# Substitutions in a minibinder against bacterial thioredoxin

Target, bacterial thioredoxin: MSQTVAVTDSDFEEKVIKSKDPVLVDFWAPWCAPCMSVAPTLDELSNEYSGKVLIAKMNVDENANIPVNYGVRSIPYMALFKDGQIVDSIVGAVPKDQLVKMLDKTIAS

Starting minibinder: SPKKLYKVSFIQDPGDPDNSVINELMEYEFGLKGYQWEAFKEDGKHHYEVKAEMDEEEVEELEELVEELQEEYGLSDEELSIDEIEKEDQ

In silico complex, binder last:
Amino acid sequence: MSQTVAVTDSDFEEKVIKSKDPVLVDFWAPWCAPCMSVAPTLDELSNEYSGKVLIAKMNVDENANIPVNYGVRSIPYMALFKDGQIVDSIVGAVPKDQLVKMLDKTIAS
Amino acid sequence: SPKKLYKVSFIQDPGDPDNSVINELMEYEFGLKGYQWEAFKEDGKHHYEVKAEMDEEEVEELEELVEELQEEYGLSDEELSIDEIEKEDQ
Repeated sequence: MSQTVAVTDSDFEEKVIKSKDPVLVDFWAPWCAPCMSVAPTLDELSNEYSGKVLIAKMNVDENANIPVNYGVRSIPYMALFKDGQIVDSIVGAVPKDQLVKMLDKTIAS
Repeated sequence: SPKKLYKVSFIQDPGDPDNSVINELMEYEFGLKGYQWEAFKEDGKHHYEVKAEMDEEEVEELEELVEELQEEYGLSDEELSIDEIEKEDQ
């Protein structure tokens, strides 16, 4: 069962910036096959990192402001927020172990 | 043979519901790791790109796949292509 959370332009501040836990934000779109290929990995990570990292998803077809503000040019774009700031990011569909390394580094810091 | 950097590009109309081409491309193993596919919108179309390092034999095999996909799905060289590119920052 997935624990990913949908975020929008209107609730990004509350759910991502003000979050006490690190938040991995996945910028995606329904037409984006590479985004779909990563989705099962994000579902797995949402359970594996429950209580440690929140996995959030923003549909860029439905939300234009936040993606523009952060310079999102291609998708999938996965940005790791900690204390309201991006501390790491990945562009493109990547294997699970690369995401695990990024999340573990941030938790250990 | 030495590996060089290549870009595979696929352009699809937004009204086309068939993901077979991009899915077959994403399943193909590239050079070091061909799993960093990116997608974006440009000129009203969906663009998909991946960059991979490949030697001469690997690129020849991929060119055969590209030709097969072009024939099967009726794609032009503008819609599906493989191009050698320069490495950034060495």

All structures and binding outcomes here are computed predictions, not measurements.

## Gly34 to Asn, Trp37 to Met

The binder's Gly34, in a loop, made no steady target contact. Trp37, on its second strand, packed against the target's Pro34 and hydrogen-bonded to Ala93, backbone to backbone. The pair made predicted binding stronger and became the template for further variants.

Met37 kept both contacts, while Asn34 made none. The binder's Phe30 and Tyr35 gained packing on the target's Ser37 and Ala93, although Glu38 lost Val91. Either substitution may have helped the binder settle.

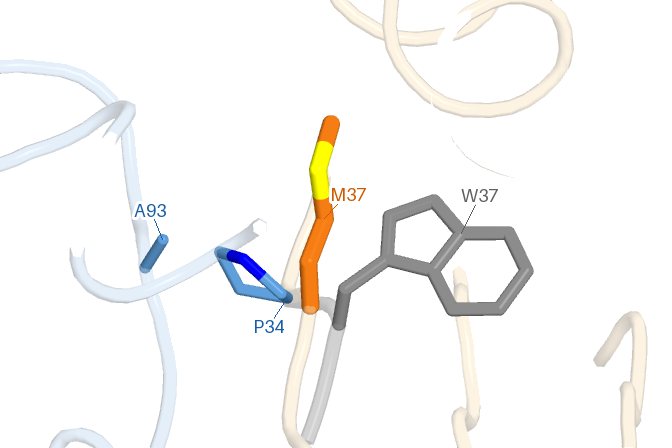
Trp37 to Met beside Pro34 and Ala93, with the old side chain gray, the new one orange and target residues blue. Each close-up shows one of several predicted models, with close polar atoms joined by dashes; only those that persist from model to model count as bonds in the text.

## Gln36 to Tyr, His46 to Tyr

Gln36, on the second strand, hydrogen-bonded to the target's Val91 backbone and packed on Val94. His46, on the third, lay against the target's Trp31. This variant behaved as a severely compromised binder in the model.

Both tyrosines kept the packing, but the Val91 bond vanished, as did several contacts elsewhere. Either ring may have been too bulky.

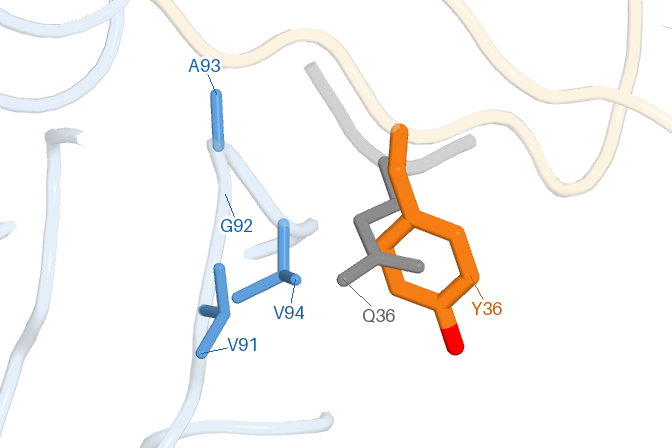
Gln36 to Tyr beside the target's Val91, Gly92, Ala93 and Val94.

## Tyr35 to Phe, Ala39 to Phe

Loop residue Tyr35 covered the target's Ala93, Val94 and Pro95. Ala39, on the second strand, nestled against Trp31 and Cys32 and paired backbones with Ile75. These substitutions were expected to weaken binding greatly.

The complex could not be modelled reliably. A ring probably overfilled alanine's space, though Tyr35's lost hydroxyl could also matter.

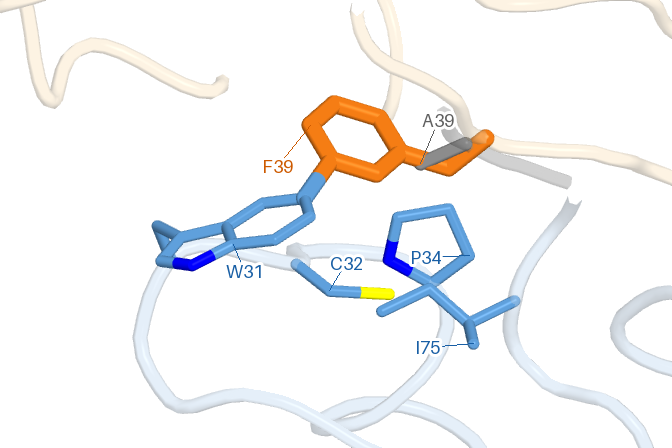
Ala39 to Phe beside the target's Trp31, Cys32, Pro34 and Ile75.

## His46 to Leu, Tyr48 to Met

Both third-strand residues touched the target's Trp31. Tyr48 also hydrogen-bonded to its backbone and packed on Pro34. The variant was predicted to bind less favorably than the template.

Leu46 still reached Trp31, but Met48 held only Pro34, and the salt bridge from binder Lys41 to target Asp61 broke. Methionine probably could not replace tyrosine's broad ring.

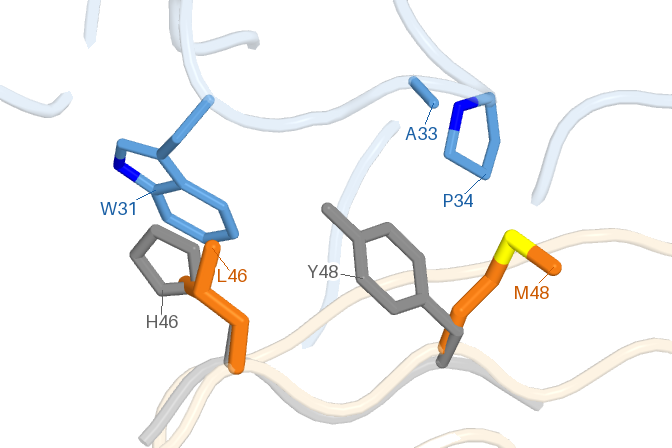
Tyr48 to Met and His46 to Leu near the target's Trp31, Ala33 and Pro34.

## Gln36 to Asn, Glu38 to Asp

Gln36 contacted the target's Val91 and Val94, while its strand neighbor Glu38 packed on and hydrogen-bonded to Ser74. Predicted binding was judged equivalent, so the template stayed.

The shorter side chains preserved these contacts, suggesting that the same polar groups could still reach their partners.

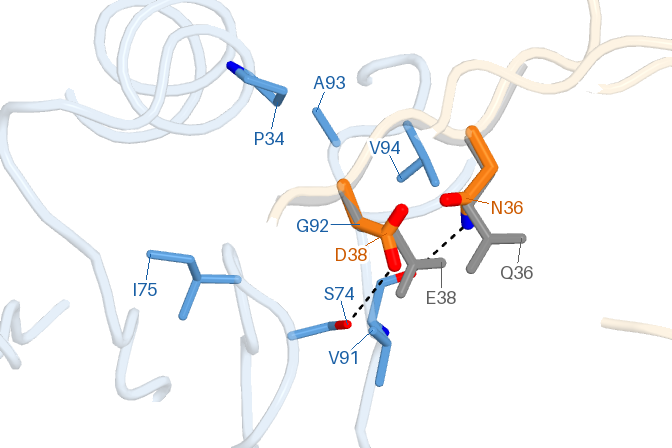
Glu38 to Asp and Gln36 to Asn near the target's Ser74, Val91 and Val94.

## Pro14 to Ala, Met26 to Ile, Phe30 to Glu

Loop residue Pro14 had no lasting target contact. On the first helix, Met26 packed against the target's Ala33 and Pro34, and Phe30 against Ser37. Together the substitutions strengthened predicted binding, and this variant became the template.

Ile26 kept both partners, Glu30 only grazed Ser37, and Ala14 stayed clear. Met37 gained packing on the target's Ala93, while Ala39 lost Cys32. Less flexible isoleucine may suit this nonpolar patch, but no substitution can be credited individually.

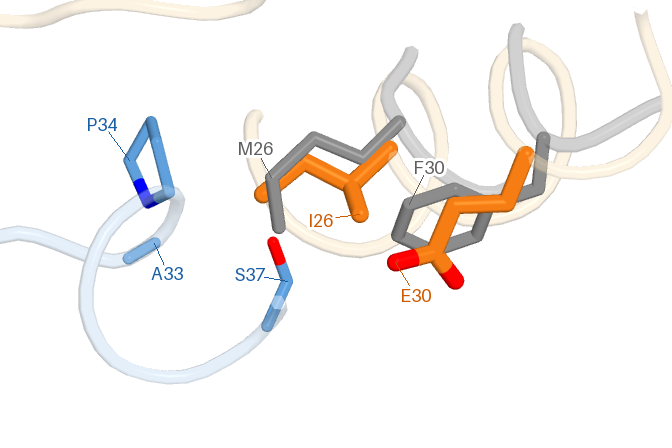
Met26 to Ile and Phe30 to Glu beside the target's Ala33, Pro34 and Ser37.

## Ile22 to Met, Ile26 to Arg, Lys41 to Phe

Both helix isoleucines touched the target's Ala33, and Ile26 also touched Pro34. Lys41, on the second strand, lay on Trp31 and paired with Asp61. The model rated this variant a badly compromised binder.

Met22 reached both Ala33 and Pro34, but Arg26 shifted to Ser37, and Phe41 kept only Trp31. Putting a charge at the nonpolar patch was a plausible cost, perhaps compounded by the lost salt bridge.

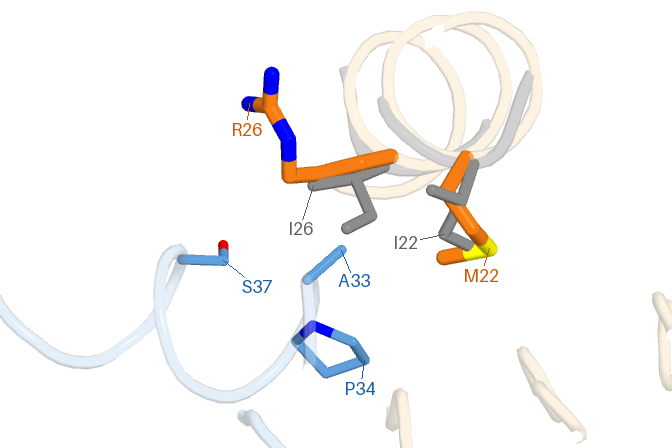
Ile26 to Arg and Ile22 to Met beside the target's Ala33, Pro34 and Ser37.

## Glu38 to Val, His46 to Ile

Glu38 hydrogen-bonded to the target's Ser74, and His46 rested on Trp31. The substitutions were expected to leave binding about as it was and were not kept.

Val38 traded the hydrogen bond for added packing on Val91, and Ile46 still touched Trp31. The Lys41 salt bridge, Tyr48's hydrogen bond and Ala39's contact with Trp31 all disappeared, so these seemed dispensable here.

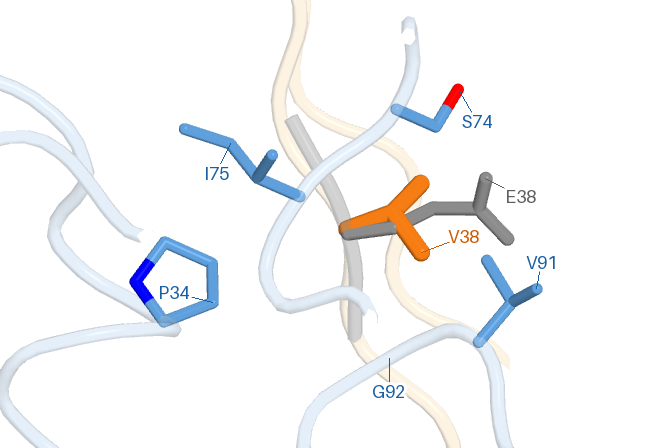
Glu38 to Val near the target's Ser74, Ile75 and Val91.

## Glu38 to Val, Glu63 to Lys

Glu38 touched the target's Ser74, whereas Glu63, on the second helix, had no steady partner there. Simulations predicted that the variant would bind about as favorably as the template, which remained.

Val38 packed on Ser74 and Val91, Ala39 regained Cys32, and Lys63 stayed clear. Nonpolar contact may have offset the missing hydrogen bond.

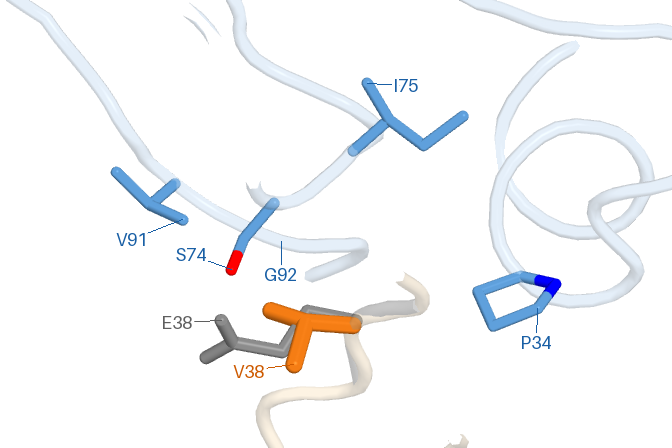
Glu38 to Val beside the target's Ser74, Val91 and Gly92.

## His46 to Phe, Tyr48 to Phe

Both residues packed on the target's Trp31, with Tyr48 also bonding to its backbone and touching Pro34. This variant's predicted binding was judged worse.

Phe46 kept Trp31, but Phe48 held only Pro34, and the Lys41 salt bridge broke. Tyrosine's hydroxyl may help seat its ring against Trp31, although the substitution at 46 could share the blame.

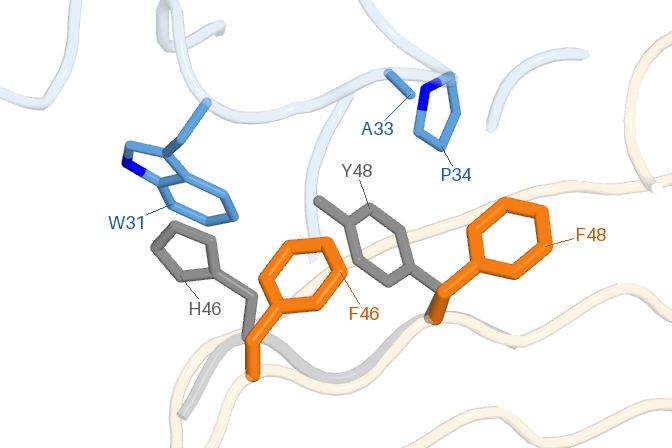
Tyr48 to Phe and His46 to Phe near the target's Trp31, Ala33 and Pro34.

## Ile26 to Thr, His46 to Tyr, Tyr48 to Leu

Ile26 covered the target's Ala33 and Pro34, His46 touched Trp31, and Tyr48 spanned Trp31 and Pro34. The trio made predicted binding much weaker.

Tyr46 stayed on Trp31, but Leu48 let go of it. The smaller, polar Thr26 lost its contacts, and Ile22 left Ala33. Loosening two nonpolar patches at once probably explained the large drop.

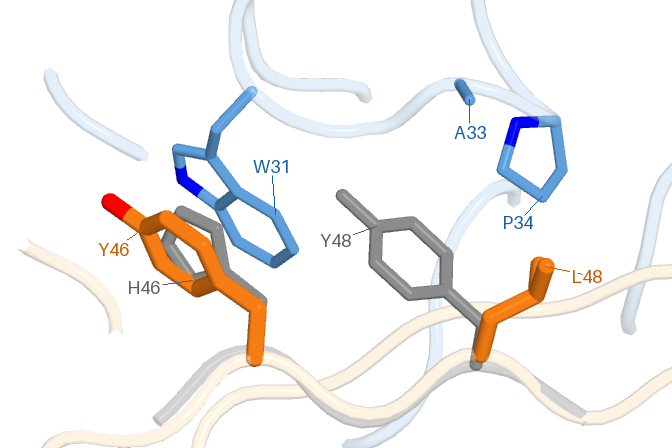
Tyr48 to Leu and His46 to Tyr near the target's Trp31, Ala33 and Pro34.

## Asp16 to Asn, Glu38 to Val, Val50 to Ile

Of these, only Glu38 steadily contacted the target, at Ser74. Asp16 sat in a loop and Val50 on the third strand. The modelled variant behaved much like the template and was not adopted.

Val38 again packed on Ser74 and Val91, apparently an even trade, while Asn16 and Ile50 formed no lasting contacts.

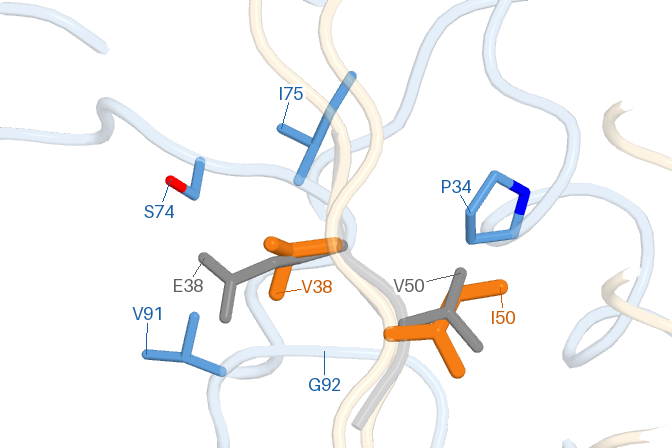
Glu38 to Val and Val50 to Ile, shown with the target's Ser74, Ile75 and Val91.

## Gly15 to Lys, His46 to Ile

Gly15 sat in a loop without steady target contact, and His46 touched the target's Trp31. Binding was expected to stay about level, leaving the template unchanged.

Lys15 found no partner, and Ile46 kept Trp31. The salt bridge and Tyr48's hydrogen bond again vanished, suggesting that Tyr48's packing mattered more than that bond.

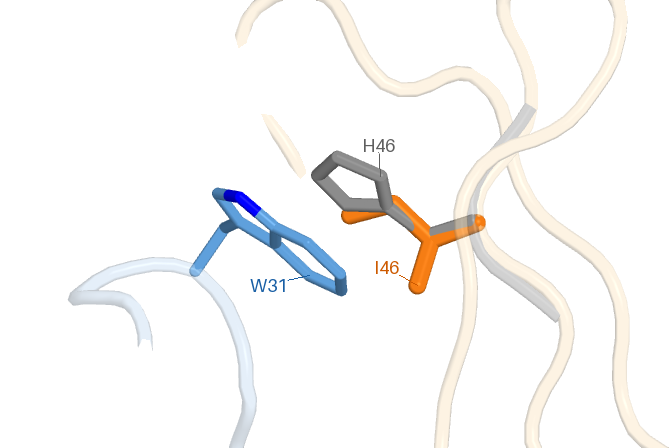
His46 to Ile beside the target's Trp31.

## Lys4 to Arg, Lys33 to Gly

Neither Lys4, on the first strand, nor Lys33, in a loop, steadily touched the target. The variant was computed to bind about as well as the template and was set aside.

Gly33 merely brushed the target's Pro95 and Arg4 stayed clear, so both probably lay too far out to matter.

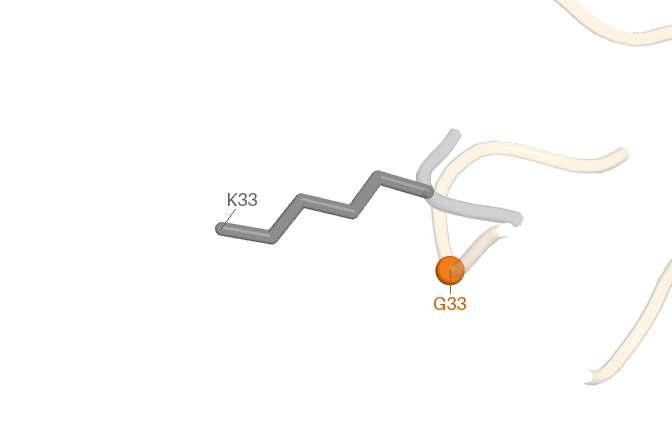
Lys33 to Gly, with no target residue near enough to draw.

## Phe40 to Tyr, Tyr48 to Met

Phe40, on the second strand, skimmed the target's Trp31, Arg73 and Ser74, while Tyr48 engaged Trp31 and Pro34. Predicted binding was judged far worse.

Tyr40 remained peripheral, but Met48 lost Trp31. The binder's Ala39 also left Trp31, Ile26 left Pro34, and the salt bridge broke. Losing Tyr48 was the likelier cause.

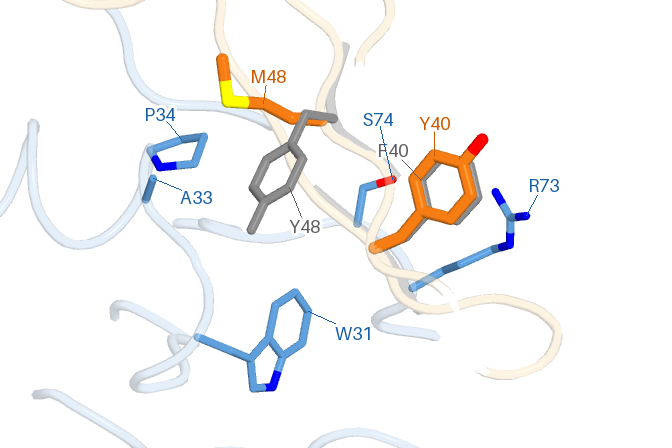
Tyr48 to Met and Phe40 to Tyr near the target's Trp31, Pro34, Arg73 and Ser74.

## Glu38 to Asn, Phe40 to Leu

Glu38 hydrogen-bonded to the target's Ser74, and Phe40 lightly touched Trp31, Arg73 and Ser74. The pair made little difference to predicted binding and was not kept.

Asn38 packed on Ser74 without the bond, Leu40 stayed marginal, and the salt bridge was lost. Both positions appeared tolerant.

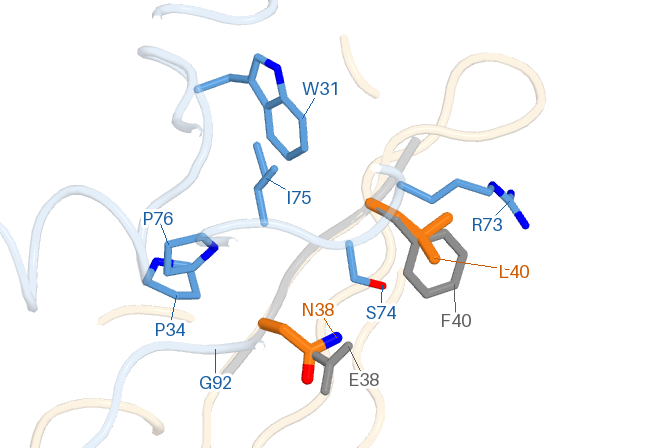
Glu38 to Asn and Phe40 to Leu near the target's Trp31, Arg73 and Ser74.

## What this target wants

The best design carried Pro14 to Ala, Met26 to Ile, Phe30 to Glu, Gly34 to Asn and Trp37 to Met. It had a confidently modelled interface and far better predicted binding than the start.

Final minibinder: SPKKLYKVSFIQDAGDPDNSVINELIEYEEGLKNYQMEAFKEDGKHHYEVKAEMDEEEVEELEELVEELQEEYGLSDEELSIDEIEKEDQ

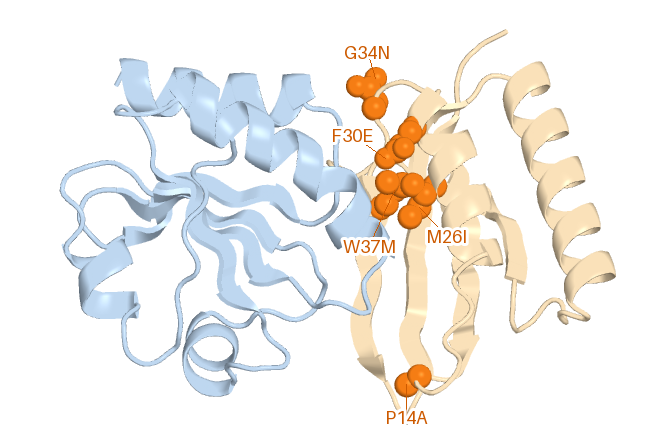
The final complex, with the target pale blue, the binder pale orange and the substituted side chains as orange spheres.

The predictions favor a binder strand that pairs backbones with the target's Ala93 and Ile75, through Met37 and a small Ala39. Around it, they favor nonpolar side chains at binder positions 22 and 26 against the target's Ala33 and Pro34, Tyr35 over Ala93 to Pro95, and Gln or Asn at 36 to reach the Val91 backbone. Tyr48, spanning the target's Trp31 and Pro34, has the most consistent support, since every variant replacing it fared worse.

Binder position 38 accepted Glu, Asp, Asn or Val, position 46 accepted His or Ile, and the Lys41 salt bridge appeared optional. The predictions argue against replacing Tyr48, putting polar or charged residues at 26, or placing large rings at 36, 39 or 46, though each was tried only alongside other substitutions.